# An antibody Fv against the helical face of a GYD family protein

The surface we are looking at is mostly helix. Our binder covers a helical stretch of a GYD family protein where charged side chains mix with small and hydrophobic ones, and it extends onto nearby loops, strands and another helix.

Target sequence: MPHYVALLNWTEQGIRSVKETVKRAENAKAMARKLGGKLDVWYTMGKHDIVSIIEMPSDEAYNKFAVWLGSQGNVRTTTLKAWPQEEMSKIIDGLP

Starting antibody Fv: VH: EVQLEESGGGLVTPGGSLRLSCAASGYIDSDSLASWVRQTPEKRLEWVAFISDSGLVTSYPDTVKGRFTISRDDAKNTLYLQMSSLQSEDTAMYYCTRLGFKNSIYWGRGTTLTVSS VL: QAVVTQESALTTSPGETVTLTCRSSTGAVTASDVPNWVQEKPDHLFTGLIGATSNRAAGVPVRFSGSLIGGKAALTITGAQTEDEAIYFCALEGATDSVFGGGTKLTVL

Folding the sequences together gives this model.
């Protein structure tokens, strides 16, 4: 199952209503589950405001989730496609 | 194999209260989304309560908001629906549902609520 | 509040392909509406078939598929069987809510 690391920054709207962030994150977790995936949320200090590990059944399902999330207007997302060690091991075994 | 079993249904007079329970047997993902759905005598399905996997978010349609409360006890693998101020239009078969990881979708067999004078 | 509309009844024959549709009063159905499909068989037996437009639930026969067609959610049964005679409900969902259609009675003769 594909994995993603999402690096998120609050928009102006997102930070001005930051008291809603836990509810917004819970709604995002619910939407990810309904799209067949799962989402963890970590609030971070530094260049990014939130880091999430996301599993989705496909790149298309991930993109649907990411577009939906962005349409809420509270965060902007930078996406890293990611491989767990076990999946990376299979890639290594296939190297020329 | 996962099975959901509802209980606590019965006959109640208008204005009364009742608590439904839904126990899961077998393994179910502890972070599953859970809902209650009812089927009216007219055979219509209506969602009546939602609770997030953490329990931090609940949601209800306007028809039951303020009267119904969903809760979950993940240690007992049990979902609850507390209903108060029951009205005749609440008469229905009540089902619990769970949505787990990788599109694991579960429905119970239902429990009947009848609200009648 | 959206109204979700389905065909009230459809008839098919064993081996035929049949498509059930699900329409929203608020506009075209998209993946963001999270359409899903549930089968009801006699004695109140409900089985989740399809989630998130096209994701088949575990144990559901491959003859059941979900899609978006012409602004509607669709459930297609490719090679219908007599045991597929049932009532099929669609639901459209937000993050924390859902709205069911009225159900389609499928007869397989």
């Amino acid at each position: 199952m594909p994995h993603y690391v999402a690096l998120l920054n609050w928009t102006e709207q997102g930070i001005r209503s930051v008291k809603e962030t836990v509810k917004r994150a819970e709604n995002a977790k619910a939407m990810a589950r309904k799209l067949g995936g799962k989402l963890d949320v970590w609030y971070t200090m530094g260049k990014h405001d939130i880091v999430s590990i996301i599993e989705m059944p496909s790149d298309e399902a991930y993109n649907k989730f990411a577009v939906w999330l962005g349409s809420q207007g509270n965060v902007r997302t930078t996406t890293l496609k990611a491989w767990p060690q076990e999946e990376m091991s299979k890639i290594i075994d296939g190297l020329p | 194999e996962v099975q959901l079993e509802e209980s606590g249904g019965g006959l109640v007079t208008p204005g009364g209260s009742l608590r439904l329970s839904c126990a899961a047997s077998g393994y179910i993902d502890s972070d599953s989304l859970a809902s209650w759905v009812r089927q009216t005598p007219e055979k219509r399905l209506e969602w009546v309560a939602f609770i997030s996997d953490s329990g931090l978010v609940t949601s209800y349609p306007d028809t039951v908001k303020g009267r119904f409360t969903i809760s979950r006890d993940d240690a007992k693998n049990t979902l609850y629906l507390q209903m108060s101020s029951l009205q005749s239009e609440d008469t229905a078969m009540y089902y619990c549902t769970r949505l787990g990881f990788k599109n694991s979708i579960y429905w119970g067999r239902g429990t009947t609520l009848t609200v009648s004078s | 509040q959206a109204v979700v509309t389905q065909e009230s009844a459809l008839t098919t024959s064993p081996g035929e392909t049949v498509t059930l549709t699900c329409r929203s009063s608020t506009g075209a159905v998209t993946a963001s509406d999270v359409p899903n499909w549930v089968q009801e068989k006699p004695d109140h037996l409900f089985t989740g078939l399809i989630g998130a437009t096209s994701n088949r639930a575990a144990g559901v026969p491959v003859r059941f598929s979900g899609s978006l067609i012409g602004g509607k959610a669709a459930l297609t049964i490719t090679g219908a069987q007599t045991e597929d005679e049932a009532i099929y409900f669609c639901a459209l969902e937000g993050a924390t809510d859902s709205v069911f259609g009225g159900g389609t009675k499928l007869t397989v003769l």

Residues are numbered sequentially along each chain. H: marks the heavy chain, L: the light chain, and target residues have no prefix. Every structure and binding effect here is computed, and none is an experimental observation.

At the outset, CDR-H2 sits over the target's Lys23 and Glu26, CDR-H1 meets Ala30, Arg33 and Lys34, and CDR-H3 reaches toward Met1, Lys38 and Glu55. The light chain gathers around Met31, Lys34 and Leu35, with an outlying contact at Lys64. At each step, a script mutates the baseline, meaning the best design so far, and we compare the result with that baseline.

## Step 1: H:L33F and L:T96V

H:Leu33, in CDR-H1, rests against Ala30, Arg33 and Lys34, while L:Thr96, in CDR-L3, only grazes Asn27 and Lys34. With phenylalanine and valine in their places, predicted affinity decreases. The complex cannot be modelled reliably, so we have no new contacts to read. A rigid ring may crowd the helix where leucine fits, but we cannot separate the two mutations.

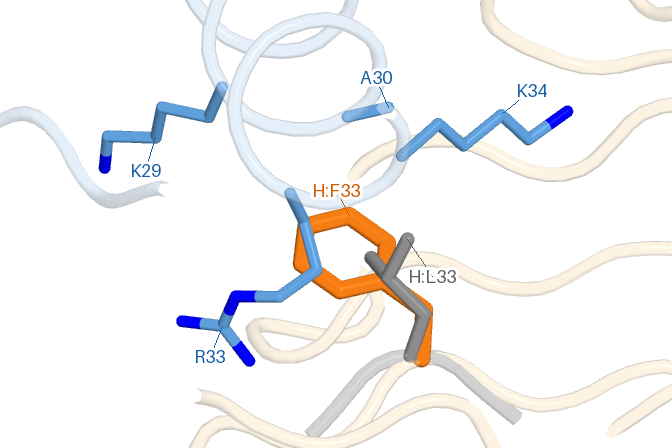
H:L33F near Ala30, Arg33 and Lys34, with the old side chain in gray, the new one in orange and target residues in blue. Here and below, any dashes link polar atoms that lie close in one sampled model; the discussion ignores those that don't recur across predictions.

## Step 2: H:I28T, H:F101Y and L:S98R

H:Phe101, in CDR-H3, lies against Met1, Gly37, Lys38 and Glu55. Neither H:Ile28 nor L:Ser98 has a consistent target contact. The trio decreases predicted affinity, and again the binder's placement is uncertain. The added hydroxyl, the new positive charge or a change in loop shape could each be responsible.

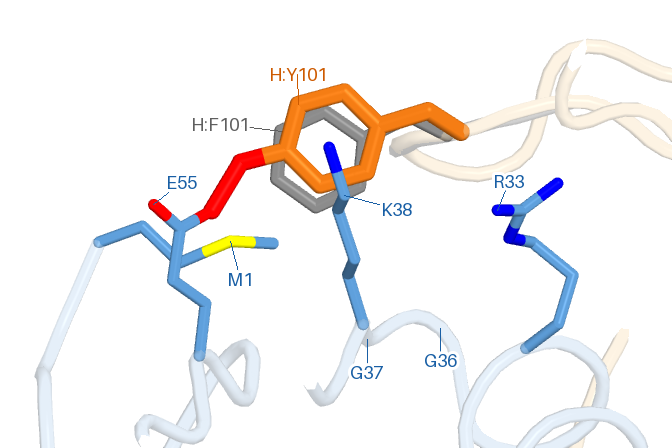
H:F101Y beside Met1, Gly37, Lys38 and Glu55.

## Step 3: L:S32D

Now a negative charge enters CDR-L1, where L:Ser32 brushes Met31. Predicted affinity is essentially unchanged, and we keep the serine. The aspartate skims Met31, Lys64 and Trp68 without forming a salt bridge. Simply placing an acid near a lysine appears to earn little.

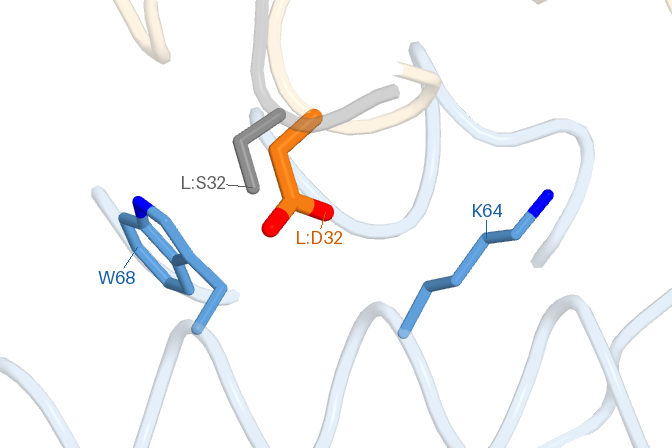
L:S32D with Lys64 and Trp68.

## Step 4: L:A31M

Next door, L:Ala31 touches Lys64, and methionine offers a longer, flexible hydrophobic side chain. The baseline stays, because predicted affinity holds about level. Methionine contacts the same lysine, so its extra length seems to find no new partner.

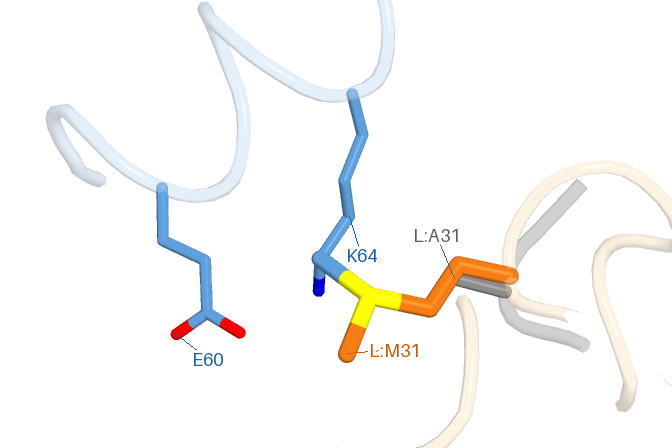
L:A31M with Glu60 and Lys64.

## Step 5: L:A52W and L:T96H

Two rings arrive together. One replaces L:Ala52, which sits against Leu35 from CDR-L2, and the other replaces L:Thr96, at the fringe of Asn27 and Lys34. Predicted affinity decreases sharply, and no trustworthy binding geometry emerges. If alanine already reaches Leu35, there may be no room for tryptophan, though the histidine could also contribute.

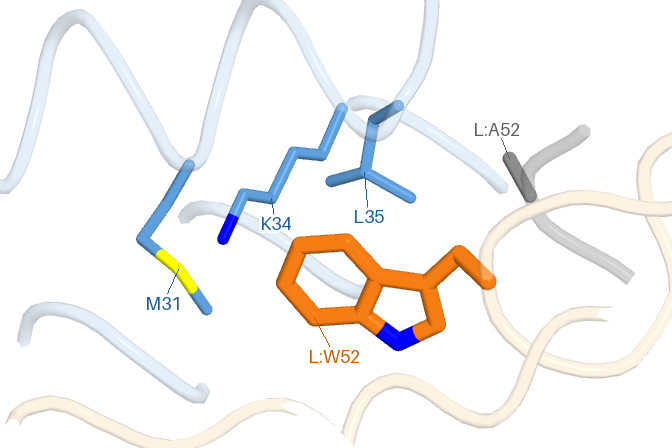
L:A52W near Met31, Lys34 and Leu35.

## Step 6: L:E93D and L:T96V

In CDR-L3, L:Glu93 lies along Lys34 and forms a salt bridge with it. Aspartate shortens that side chain by one carbon, while valine swaps the hydroxyl of the lightly touching L:Thr96 for a methyl. Predicted affinity increases, and both mutations join the baseline.

L:Asp93 keeps the packing and the salt bridge, and L:Val96 grazes Ala30 as well as Asn27 and Lys34. A shorter acid may hold the lysine with less flexibility, or valine may better suit the nonpolar Ala30. We cannot assign the credit. Valine's presence here does make H:L33F the likelier culprit in step 1.

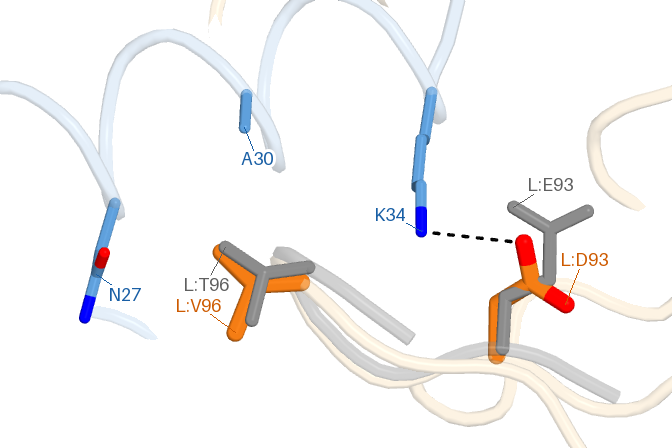
L:E93D and L:T96V around Asn27, Ala30 and Lys34.

## Step 7: H:S54F and H:F101L

H:Ser54, in CDR-H2, hydrogen-bonds to Glu26, and H:Phe101 covers the patch from Met1 to Glu55 that we met in step 2. Changing both brings a large decrease in predicted affinity, with no dependable model of the complex. Phenylalanine lacks the hydroxyl that Glu26 pairs with, and leucine lacks a broad aromatic face. Either loss could matter.

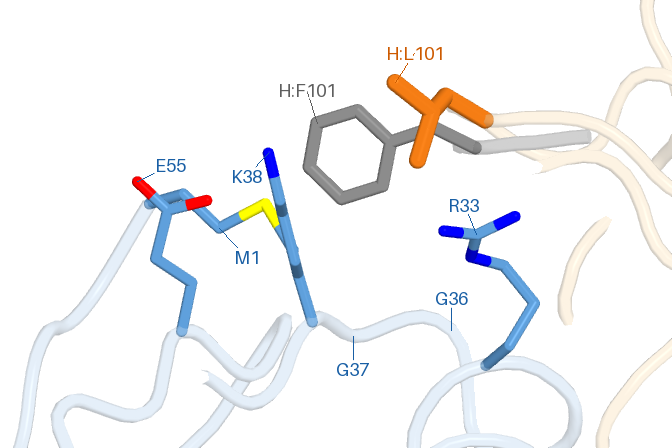
H:F101L near Met1, Gly37, Lys38 and Glu55.

## Step 8: H:F101Y and L:D93E

We add a hydroxyl to H:Phe101, the ring against Met1, Gly37, Lys38 and Glu55, and return Lys34's partner L:Asp93 to glutamate. There is no appreciable change in predicted affinity, so neither is adopted.

Tyrosine hydrogen-bonds to Glu55 and still touches Met1, but gives up the ring's other packing. Glutamate retains the salt bridge, while the baseline's backbone hydrogen bond from L:Asp97 to Lys34 disappears. Gains and losses may cancel. The result also suggests that tyrosine alone does not explain step 2.

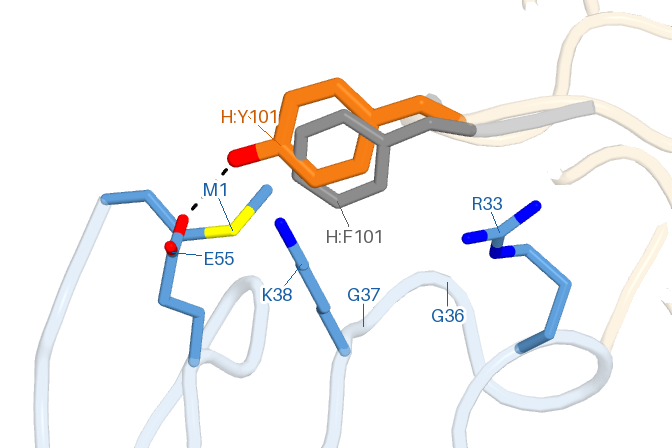
H:F101Y shown with Met1, Gly37, Lys38 and Glu55.

## Step 9: L:A31W

We return to L:Ala31, whose partner is Lys64, this time with tryptophan. Predicted affinity increases substantially, and this becomes our baseline.

L:Trp31 keeps the Lys64 contact and also settles against Trp68. With only one mutation, the credit is clear. The likely reason is shape: a broad, flat indole can cover both the lysine's hydrocarbon stem and the target's aromatic ring, whereas alanine and methionine engage only the lysine.

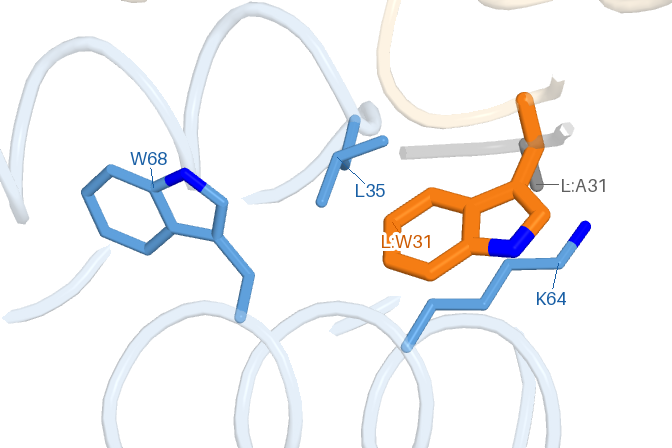
L:A31W with Leu35, Lys64 and Trp68.

## Step 10: L:D97W

Here tryptophan goes into CDR-L3, where L:Asp97 hydrogen-bonds to Lys34 through its backbone. Predicted affinity stays about where it is, and the baseline is unchanged. The hydrogen bond survives and the ring adds no target contact. Since the bond uses main-chain atoms, the side chain's identity probably matters little to it.

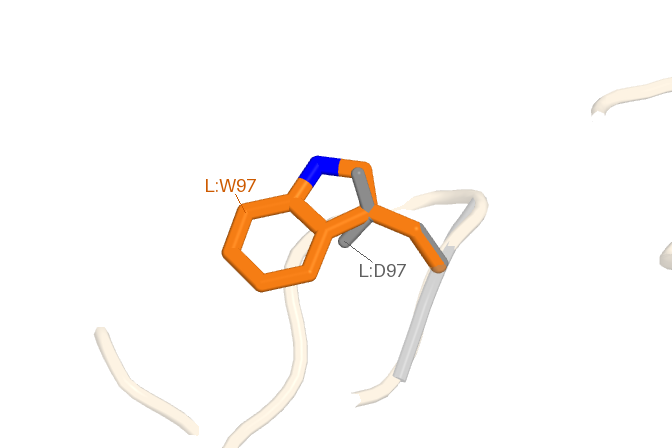
L:D97W, with no target residue close enough to be drawn.

## Step 11: H:V57P

H:Val57, in CDR-H2, nestles against Lys23 and Glu26. Proline in its place decreases predicted affinity. The Glu26 contact remains but Lys23 is lost, and a new salt bridge between H:Asp31 and Lys38 does not compensate. Proline folds back onto its own backbone, so it probably reaches less far and may also distort the loop.

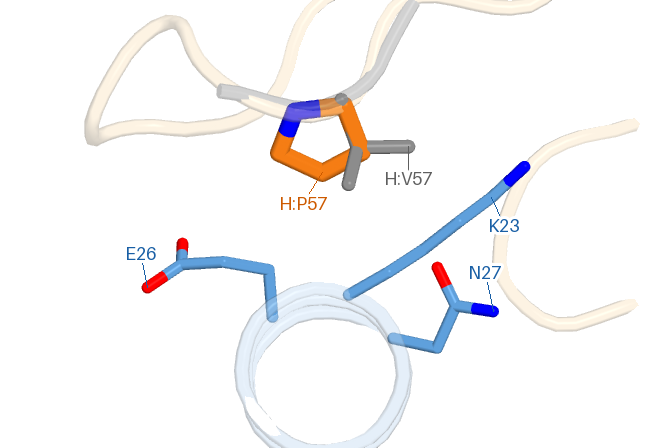
H:V57P near Lys23, Glu26 and Asn27.

## Step 12: H:F50W, H:F101M and L:D93T

H:Phe50 makes glancing contact with Ala30, H:Phe101 covers Met1, Gly37, Lys38 and Glu55, and L:Asp93 pairs with Lys34. With all three replaced, predicted affinity decreases steeply, and the model cannot place the binder with confidence. Threonine removes the charge facing Lys34, methionine removes a ring, and tryptophan adds bulk beside the helix. Each is a plausible cause.

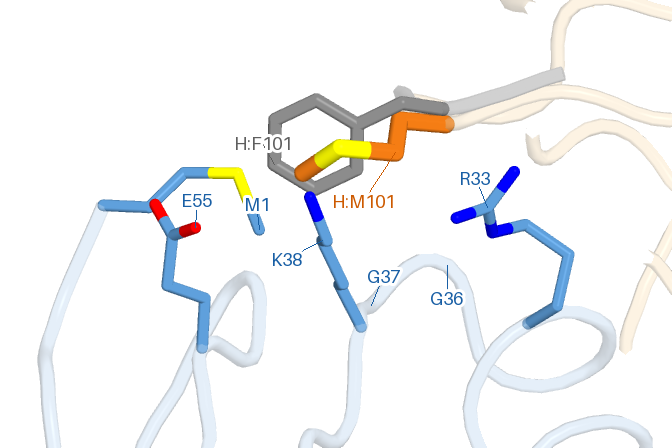
H:F101M near Met1, Gly37, Lys38 and Glu55.

## Step 13: H:S104K, L:A57F and L:D97W

H:Ser104 in CDR-H3 and L:Ala57 in CDR-L2 make no lasting target contact, and L:Asp97 has its backbone bond to Lys34. This combination increases predicted affinity, so we carry all three forward.

H:Lys104 and L:Phe57 stay off the target, and L:Trp97 preserves the backbone bond. Elsewhere, H:Asp31 gains a salt bridge with Lys38, and H:Lys102 leaves Met1. These contacts do not really explain the gain, since the same bridge accompanies a decrease in step 11. L:D97W alone is neutral, so the other mutations, or the combination, may act through loop positioning.

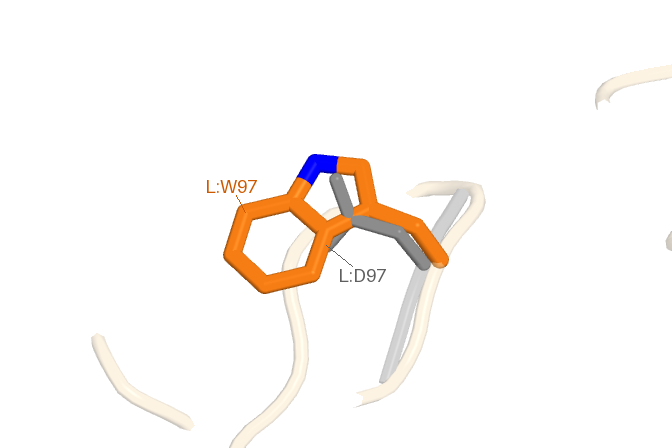
L:D97W, with no target residue near enough to appear.

## Step 14: H:A34G

Glycine removes the methyl of H:Ala34, a CDR-H1 residue with no regular target contact. We see little difference in predicted affinity and retain alanine. Glycine makes no contact either, and the loop apparently tolerates the added flexibility.

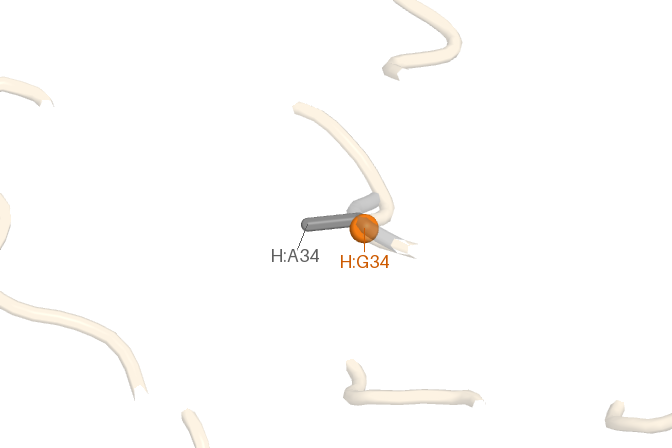
H:A34G, with no target residue within drawing range.

## Step 15: H:N103G and H:I105H

Both mutations are in CDR-H3, where H:Asn103 just reaches Gly36 and H:Ile105 has no persistent partner on the target. Predicted affinity is comparable to that of the baseline, which stands.

Neither new residue engages the target, but H:Lys102 regains Met1 and forms a salt bridge with Glu55. Exposed ion pairs often yield little, because both charges must shed water, and that may be the case here.

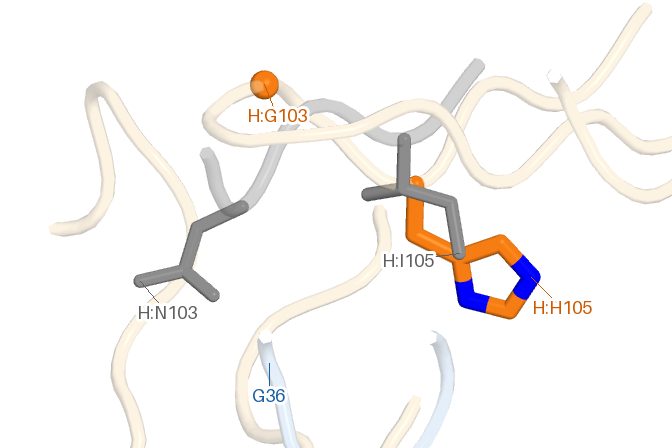
H:N103G and H:I105H, shown with Gly36.

## Step 16: H:L99I

H:Leu99, in CDR-H3, lies across Arg33 and Lys34, and in this baseline its backbone also hydrogen-bonds to Arg33. Isoleucine has the same atoms but branches closer to the backbone. The swap decreases predicted affinity.

Only the packing against Arg33 remains. The earlier branch probably shortens the reach toward Lys34 and nudges the backbone out of position, so matching hydrophobicity is not enough.

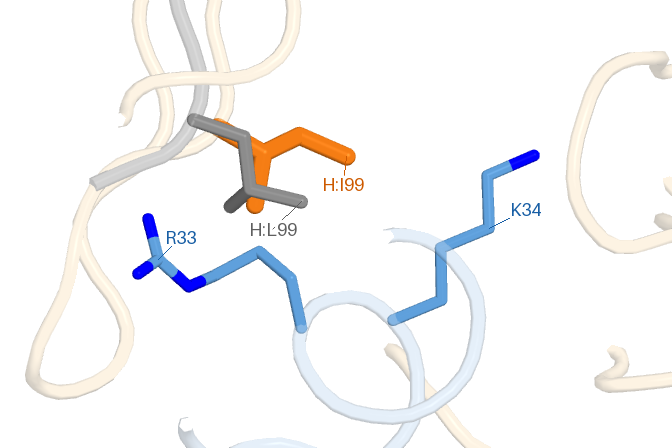
H:L99I beside Arg33 and Lys34.

## Step 17: H:A34G and H:I105H

This step combines mutations at H:Ala34 and H:Ile105, neither of which consistently touches the target. Predicted affinity scarcely moves, and we keep the baseline. The replacements also stay clear of the interface, in keeping with steps 14 and 15.

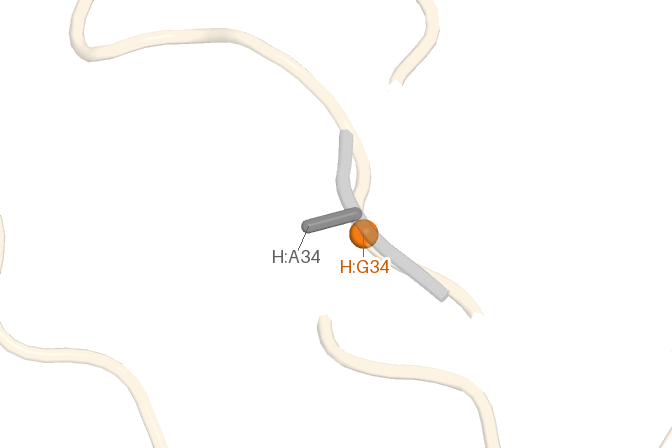
H:A34G, with no target residue close enough to show.

## Step 18: H:F101Y, L:W31G and L:D93E

We repeat the pair from step 8, at the ring beside Glu55 and the acid facing Lys34, and also remove the side chain of L:Trp31, which covers Lys64 and Trp68. Predicted affinity decreases, and the baseline holds.

Glycine loses both contacts. Tyrosine packs against Lys38 and Glu55 and hydrogen-bonds to the latter, while glutamate keeps its salt bridge. Also gone are the H:Asp31 bridge to Lys38 and the backbone bonds of H:Leu99 to Arg33 and L:Trp97 to Lys34. Given steps 8 and 9, the missing tryptophan is the likeliest cause, although the baseline has changed since then.

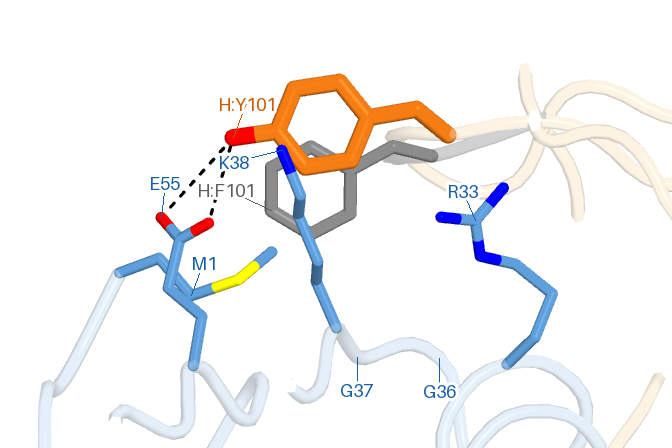
H:F101Y with Met1, Gly37, Lys38 and Glu55.

## The best design and what the target wants

The best design overall comes from step 13. It carries H:S104K, L:A31W, L:A57F, L:E93D, L:T96V and L:D97W. Its predicted affinity is far above that of the starting Fv, and its interface is modelled with confidence.

Final sequence: VH: EVQLEESGGGLVTPGGSLRLSCAASGYIDSDSLASWVRQTPEKRLEWVAFISDSGLVTSYPDTVKGRFTISRDDAKNTLYLQMSSLQSEDTAMYYCTRLGFKNKIYWGRGTTLTVSS VL: QAVVTQESALTTSPGETVTLTCRSSTGAVTWSDVPNWVQEKPDHLFTGLIGATSNRFAGVPVRFSGSLIGGKAALTITGAQTEDEAIYFCALDGAVWSVFGGGTKLTVL

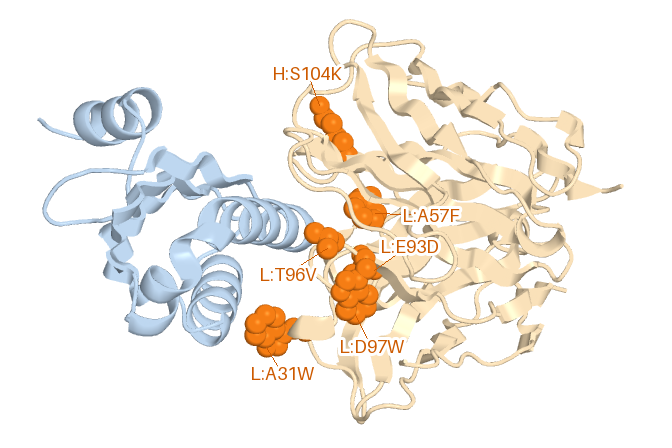
The whole final complex, with the target in pale blue, the binder in pale orange and side chains that differ from the start as orange spheres.

The predictions favor a binder built around Arg33 and Lys34. Acids meet their charges, with H:Asp31 at Arg33 and aspartate or glutamate at L:93 facing Lys34. H:Leu33 and H:Leu99 lie along their stems, and the backbone of CDR-L3 hydrogen-bonds to Lys34.

Around that center, the clearest predicted gain comes from tryptophan at L:31, covering Lys64 and Trp68. The models also favor valine over proline at H:57 and an aromatic ring at H:101. They retain hydroxyls at H:52 and H:54 for Glu26 and a small residue at L:52 against Leu35, though the evidence for these and for H:101 comes only from contacts or combined mutations.

The predictions argue against isoleucine at H:99, proline at H:57 and removing the ring at L:31. Less certainly, they discourage added bulk close to the main helix and loss of the charge at L:93. An extra salt bridge at the edge is no guarantee of a predicted gain. What the models reward most clearly is a side chain shaped to cover the surface in front of it.